The target is a thioredoxin family protein from Microbacteriaceae.

Target sequence: MKLLFFASSFCEPCIQTRAVLDQASTLVPALTIAELDAVSHEAEAERAGIRSTPTVIVLDQDDAEVFRAEGVPTLNQVLVALAKAV

Starting nanobody, numbered sequentially rather than by an antibody scheme: EVQLVESGGGLVQPGGSLRLSCAASGSISDFYAMAWYRQAPGKGRELVAGITSDDRIKYADSVKGRFTISRDNAKNTLYLQMNSLRPEDTAVYYCAFQTRSSGDRLSKDYWGQGTLVTVSS

Computed backbone of the complex, before any changes:
């Protein structure tokens, strides 16, 4: 299962989100996280329809999106999304 | 482990100036972004100014023209020159360093302990 984390520099909510995702990574060792700076990865952000940072996207084994959060997600929201992606 | 130490805070009258410094110790070869944040009593933490490793600079609108961020890569030191200080600039100021993400690694945020700036007559 994969998680895309779109972030930007100088973004306080992104810092909070990174802490949540670090906790999720600890609890779910099979989790793969790709952190993408939305400015440096503008084309990828546009293809994913990113409107703001932070944005967290969970993908299943077939790379289908099963969860998206704009803003700071809770750890529980992330863990539930990861369970759907199994 | 990286440790960040702020200095230069204090009490100053409105219209005055202060220069904040943030020295990083330890191994810090992978820094991507460096910033000053502040937190006034009872408020959330907000960005004041930031600078990236490729010298992109951002200021909060409330400090543009009054504050200048700079860095010295040889000394691993971040600076904030604060001019024309106002009472609303009163806050604890924190430096933060962010590492570059790579592969399946999240970037990492490092924070200083904070230095108090009080602007009052």
């Amino acid at each position: 299962m994969k998680l895309l984390f779109f972030a930007s520099s100088f973004c306080e909510p992104c810092i909070q989100t990174r802490a949540v995702l670090d906790q999720a990574s600890t609890l779910v060792p099979a989790l793969t996280i790709a952190e993408l700076d939305a400015v440096s990865h503008e084309a990828e952000a546009e293809r994913a329809g990113i409107r703001s940072t932070p944005t967290v996207i969970v993908l299943d084994q077939d790379d289908a999106e099963v969860f998206r959060a704009e803003g700071v997600p809770t750890l529980n929201q992330v863990l539930v999304a990861l369970a759907k992606a199994v | 482990e990286v440790q960040l130490v702020e200095s230069g805070g204090g009490l100053v009258q409105p219209g005055g100036s202060l220069r904040l410094s943030c020295a990083a110790s330890g191994s810090i070869s992978d820094f991507y972004a460096m910033a000053w944040y502040r937190q006034a009593p009872g408020k959330g933490r907000e960005l004041v100014a930031g600078i990236t490793s490729d010298d992109r600079i951002k200021y909060a609108d409330s400090v543009k023209g009054r504050f200048t961020i700079s860095r010295d890569n040889a000394k691993n030191t971040l600076y904030l020159q604060m001019n024309s200080l106002r009472p609303e600039d009163t806050a604890v100021y924190y430096c933060a360093f962010q590492t570059r993400s790579s592969g399946d690694r999240l970037s990492k945020d490092y924070w200083g302990q904070g230095t108090l700036v009080t602007v009052s007559s």

All structures and changes in binding described here are computed predictions, not measurements.

## Variant 1: R56Y + D109Y

In the starting nanobody, R56 in CDR2 only grazes target S9 and F10, while D109 in CDR3 rests against target I15 and forms a salt bridge with R18. With tyrosine at both positions, predicted affinity falls sharply, and no reliable binding pose emerges. Losing the charge pair is a plausible cause, though R56Y could contribute.

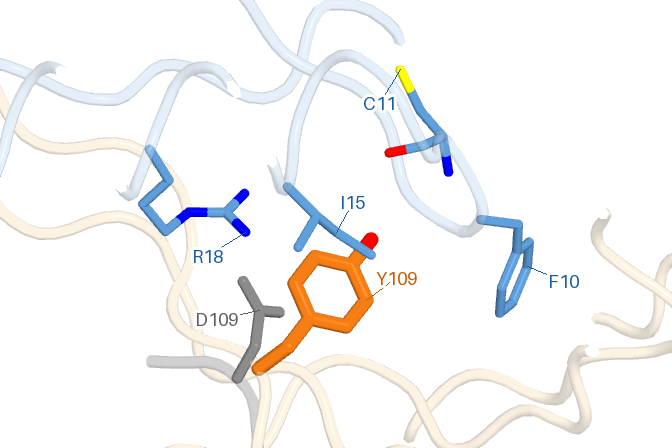
D109Y overlaid on the earlier pose, with the old side chain gray, the new one orange, and target F10, C11, I15 and R18 blue. The close-ups each come from a single predicted structure, whose polar contacts are dashed; some don't hold up in repeat predictions, and the text doesn't count them.

## Variant 2: S101G + G103Q

Both mutations are in CDR3, where S101 contacts target E35 and hydrogen bonds to its backbone, and G103 hardly reaches target I33. The pair is computed to be favorable and becomes the working design.

Neither new residue makes more than light contact. However, binder S102 and R105 gain backbone-to-backbone hydrogen bonds with target E35 and I33, respectively, while binder L106 loses its packing against E35. Glycine's flexibility may let the loop settle along this target strand, but the two mutations cannot be separated.

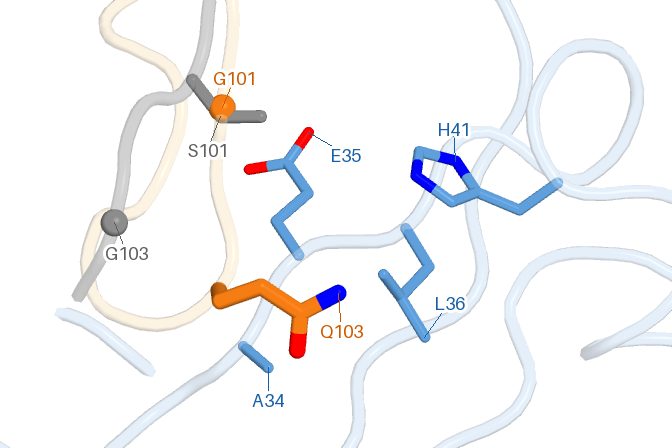
S101G + G103Q beside target A34, E35, L36 and H41.

## Variant 3: G50I + D104M

G50 in CDR2 sits just within reach of target F10, and D104 in CDR3 brushes target T32, I33 and A34. This variant ranks far worse than the working design and cannot be placed with confidence. A branched side chain at 50 may crowd F10, although removing the charge at 104 could also matter.

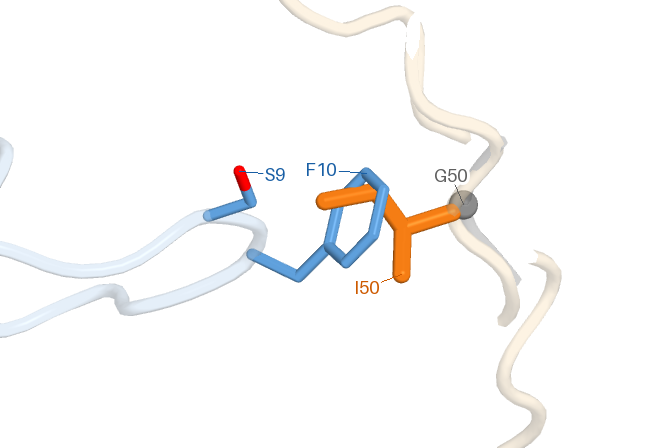
G50I on the earlier pose, near target S9 and F10.

## Variant 4: G50W + R56M

These CDR2 mutations replace G50, next to target F10, and R56, which skims target S9, F10 and V39. Predicted affinity is much lower. There is no dependable pose to inspect, but tryptophan plausibly takes up space that the F10 ring needs.

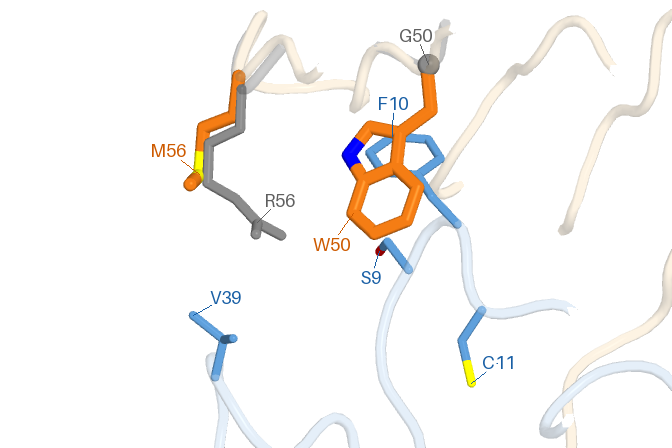
G50W + R56M on the earlier pose, with target S9, F10, C11 and V39.

## Variant 5: Q103Y + S107G

Binder Q103 lies loosely near target T32, I33, A34, L36 and H41. Binder S107 leans on target R18 and hydrogen bonds to E35 through both backbone and side chain. Predicted affinity rises, and both mutations are carried forward.

Y103 packs against target L36, H41 and E44 and hydrogen bonds to the latter two. G107 keeps the backbone bond to E35, and framework Y37 gains contact with target E12. Tyrosine's ring and hydroxyl seem well suited to this partly nonpolar, partly polar patch, though S107G may share the credit.

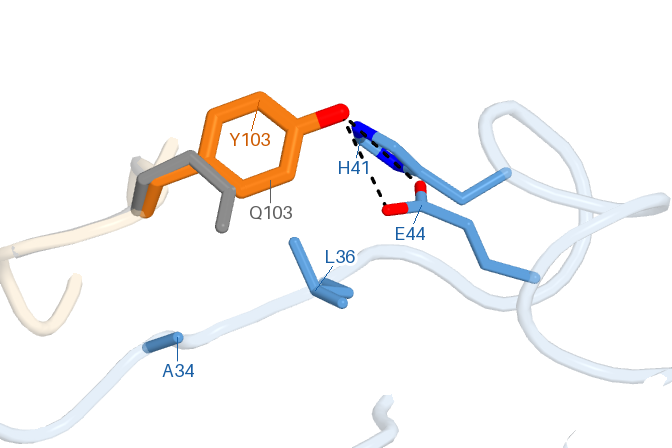
Q103Y with target A34, L36, H41 and E44.

## Variant 6: T52S + G107N

T52 in CDR2 lies against target F10, and the backbone of binder G107 bonds to target E35. The mutations are computed to be strongly unfavorable, leaving the pose uncertain. Serine lacks a methyl group that may support F10, and asparagine may fit poorly where the loop approaches E35.

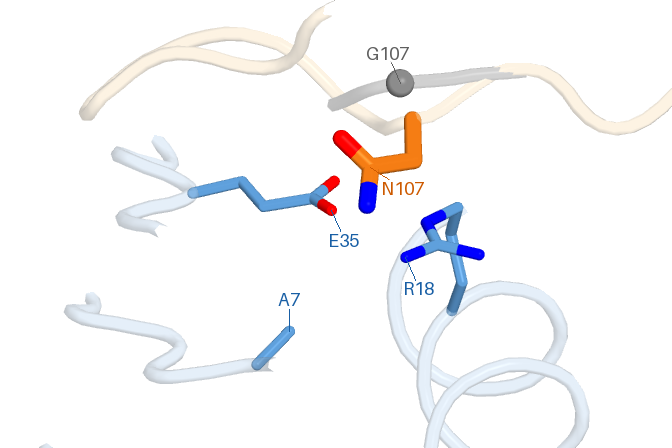
G107N on the earlier pose, near target A7, R18 and E35.

## Variant 7: G101R + L106A

Binder G101 makes little contact with target E35, whereas L106 nestles among target F5, R18, L21, D22 and I33. Predicted affinity falls steeply, with no trustworthy pose. Alanine would leave that largely hydrophobic pocket underfilled, and arginine at 101 could disturb the loop's shape.

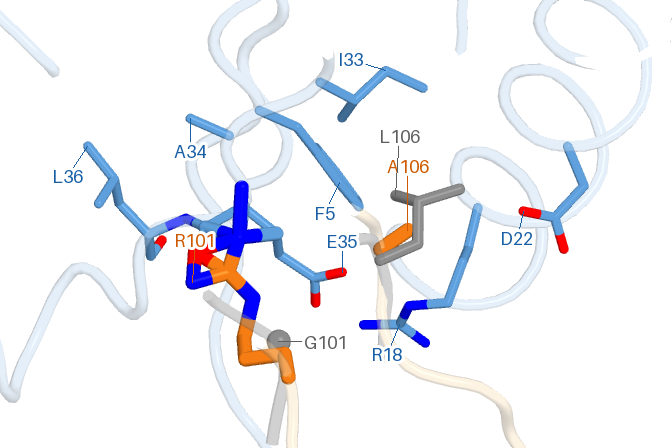
G101R + L106A with target F5, R18, D22, I33, A34, E35 and L36.

## Variant 8: Y32F + Y103G

Y32 in CDR1 touches target S9 and hydrogen bonds to D37, while binder Y103 engages target L36, H41 and E44. The result ranks far worse and has no reliable pose. Stripping away the ring at 103 is a likely contributor. Still, the starting design also has glycine there, so the surrounding mutations may matter.

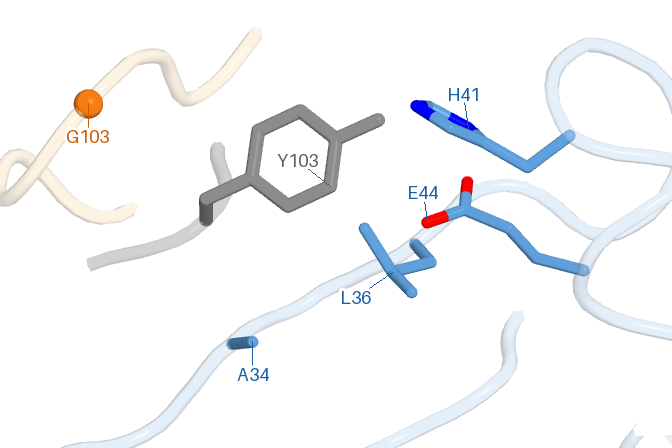
Y103G on the earlier pose, with target A34, L36, H41 and E44.

## Variant 9: Q98R + L106Y

Q98 in CDR3 grazes target R18 and E35, and L106 fills the pocket beside target F5 and L21. Predicted affinity is far lower, and the binding geometry is unresolved. Tyrosine may be too large for the pocket, and the new arginine may be repelled by target R18.

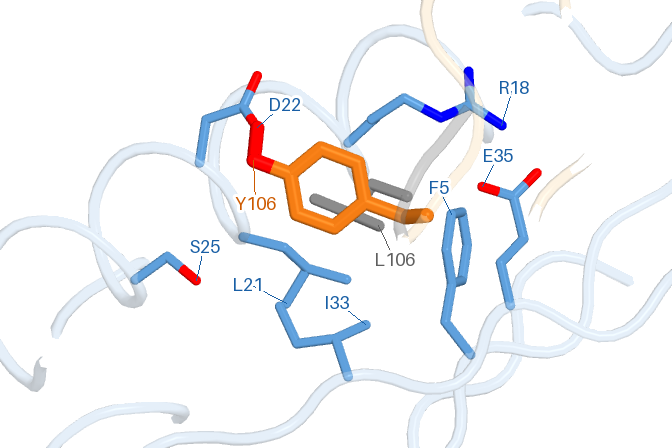
L106Y with target F5, R18, L21, D22, S25, I33 and E35.

## Variant 10: Y32N + M34L

In CDR1, Y32 contacts target S9 and D37, while M34 scarcely meets target F10. Predicted affinity is essentially unchanged, so the working design stays as it is. N32 only brushes S9 and loses the hydrogen bond to D37, and L34 remains marginal. That bond therefore looks dispensable, unless M34L compensates for it.

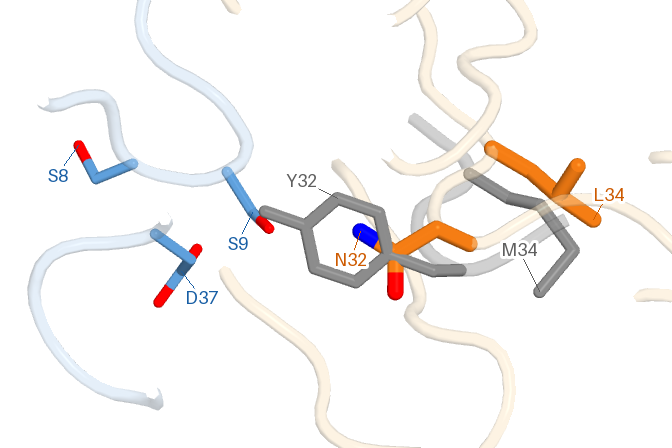
Y32N + M34L near target S8, S9 and D37.

## Variant 11: Y32N + A35W

The same replacement of Y32, the partner of target S9 and D37, now accompanies a mutation at binder A35, which sits against target F10. This combination ranks worse. W35 still packs against F10, and N32 again just reaches S9. Since Y32N is tolerated alongside M34L, the bulk of tryptophan is the likelier problem.

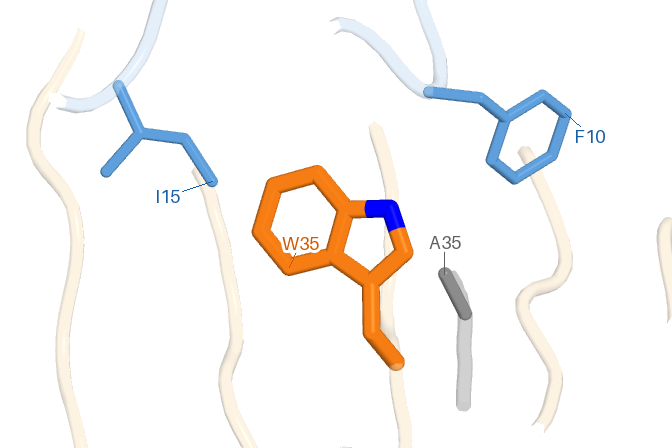
A35W with target F10 and I15.

## Variant 12: I51F + G107F

I51 in CDR2 has only slight contact with target F10, and binder G107 holds target E35 through its backbone. The two phenylalanines are computed to be highly unfavorable, and no convincing pose results. A ring at 107 could collide with target R18 or E35, while one at 51 could distort CDR2.

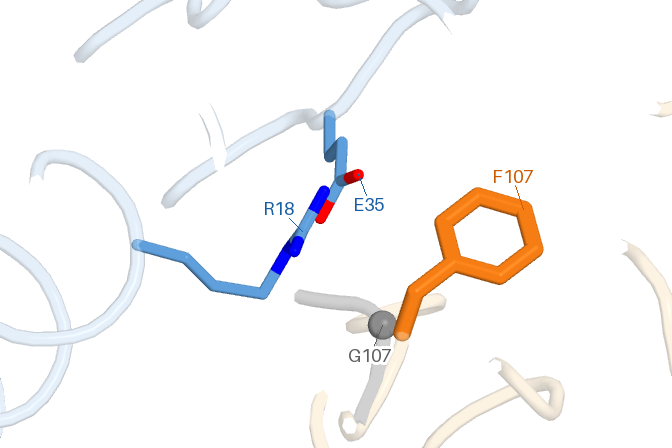
G107F on the earlier pose, beside target R18 and E35.

## Variant 13: G50R + G107Q

Two binder glycines gain long side chains: G50 near target F10, and G107, bonded to target E35. Predicted affinity falls a long way. Without a credible pose the cause is uncertain, but crowding at either site would fit the earlier variants.

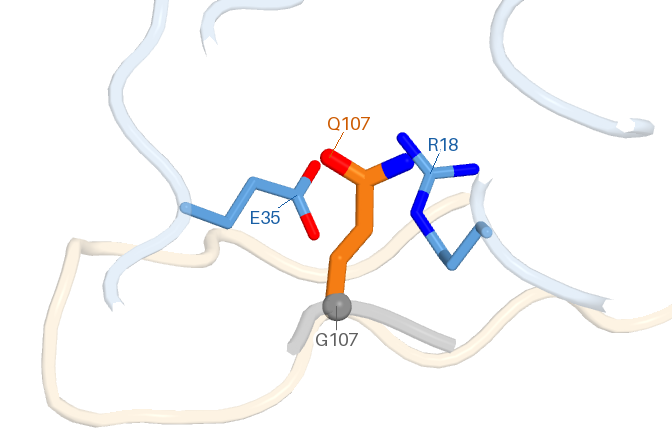
G107Q on the earlier pose, beside target R18 and E35.

## Variant 14: G50F + L106I

Binder G50 borders target F10, and L106 occupies the pocket between target R18 and I33. The variant ranks much worse and yields no dependable pose. Isoleucine branches closer to the backbone than leucine and may fit differently. However, every variant that enlarges G50 has fared badly, so L106I cannot be judged alone.

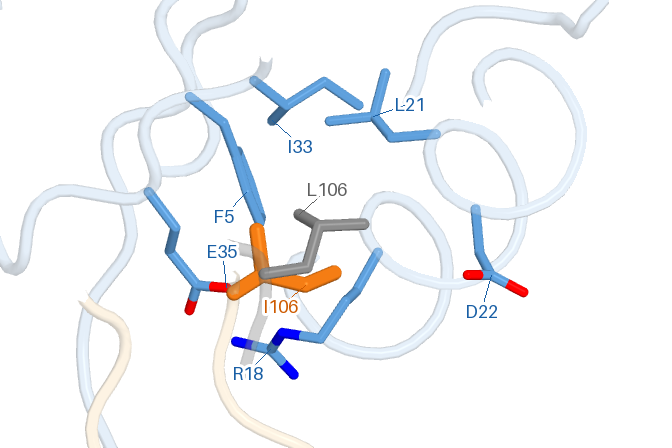
L106I on the earlier pose, with target F5, R18, L21, D22, I33 and E35.

## Variant 15: Y103V + L106K

Binder Y103 covers target L36, H41 and E44, while L106 reaches into the pocket as far as target F5. Predicted affinity is lower with this pair.

V103 retains only faint contacts and no hydrogen bonds. K106 loses F5 but packs against target R18, L21, D22 and I33, forming a salt bridge with D22. Binder Q98 also gains contact with R18 and a hydrogen bond to target E35. Lysine's long aliphatic stem seems a partial substitute for leucine, yet the gains apparently do not cover the losses at the two sites.

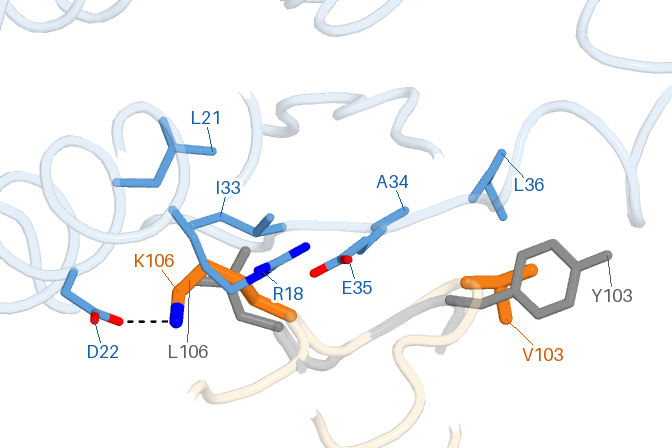
Y103V + L106K with target R18, L21, D22, I33, A34, E35 and L36.

## Variant 16: Y32F + M34V

Binder Y32 rests on target S9 and hydrogen bonds to D37, and M34 is at the fringe of target F10. Predicted affinity is higher, and both mutations join the working design.

F32 now packs against D37 without the hydrogen bond, while V34 remains only lightly in touch with F10. These contacts do not clearly explain the gain, which could come from either mutation subtly reshaping CDR1.

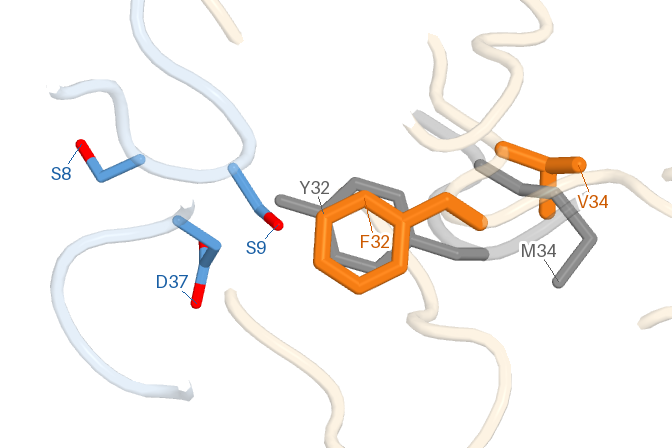
Y32F + M34V near target S8, S9 and D37.

## Variant 17: T52G + L106V

Binder T52 supports target F10, and L106 contacts target F5, R18, L21, D22 and I33. Shrinking both is computed to be very unfavorable. G52 hardly meets F10, and V106 keeps only R18 and I33, although binder F32 picks up target S9. Reduced packing at both sites probably accounts for the drop.

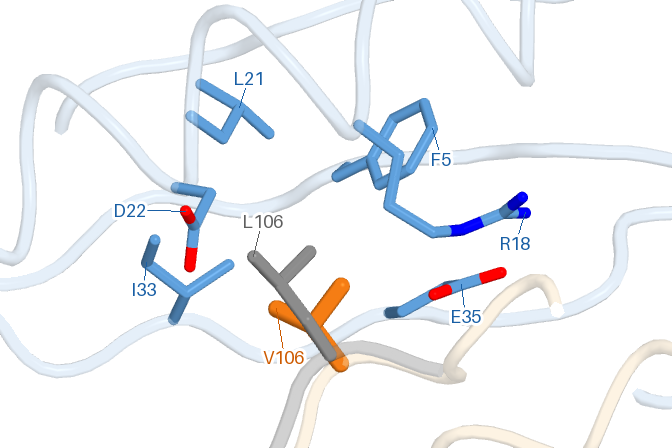
L106V with target F5, R18, L21, D22, I33 and E35.

## The final design and what the target favors

The best design carries Y32F + M34V + S101G + G103Y + S107G. It ranks far better than the starting nanobody, and its interface is predicted with confidence.

Final sequence: EVQLVESGGGLVQPGGSLRLSCAASGSISDFFAVAWYRQAPGKGRELVAGITSDDRIKYADSVKGRFTISRDNAKNTLYLQMNSLRPEDTAVYYCAFQTRGSYDRLGKDYWGQGTLVTVSS

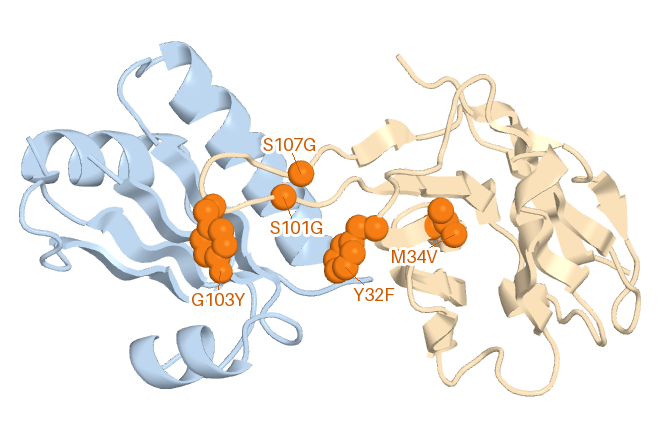
The final complex, with the target pale blue, the binder pale orange, and side chains that differ from the start as orange spheres.

The predictions favor a CDR3 that runs along the target strand, with binder S102, R105 and G107 making backbone hydrogen bonds to target I33 or E35. Glycine at 101 and 107 appears to suit this arrangement. From that loop, Y103 offers a ring and hydroxyl to target L36, H41 and E44, L106 fills the pocket by target F5 and L21, and D109 pairs with target R18.

Target F10 is best accommodated by binder A33, A35, L47, T52 and K58, with glycine at 50 apparently leaving it room. In the framework, Y37 and W111 cover target I15, and R45 forms a salt bridge with target E12. Phenylalanine at 32, together with valine at 34, is favored even without a hydrogen bond to target D37.

Because the mutations come in pairs, the individual cautions are inferences. The predictions argue against adding bulk at binder 35, 50 or 107, trimming T52 or Y103, removing the charge at 109, or replacing L106 with a shorter or aromatic side chain.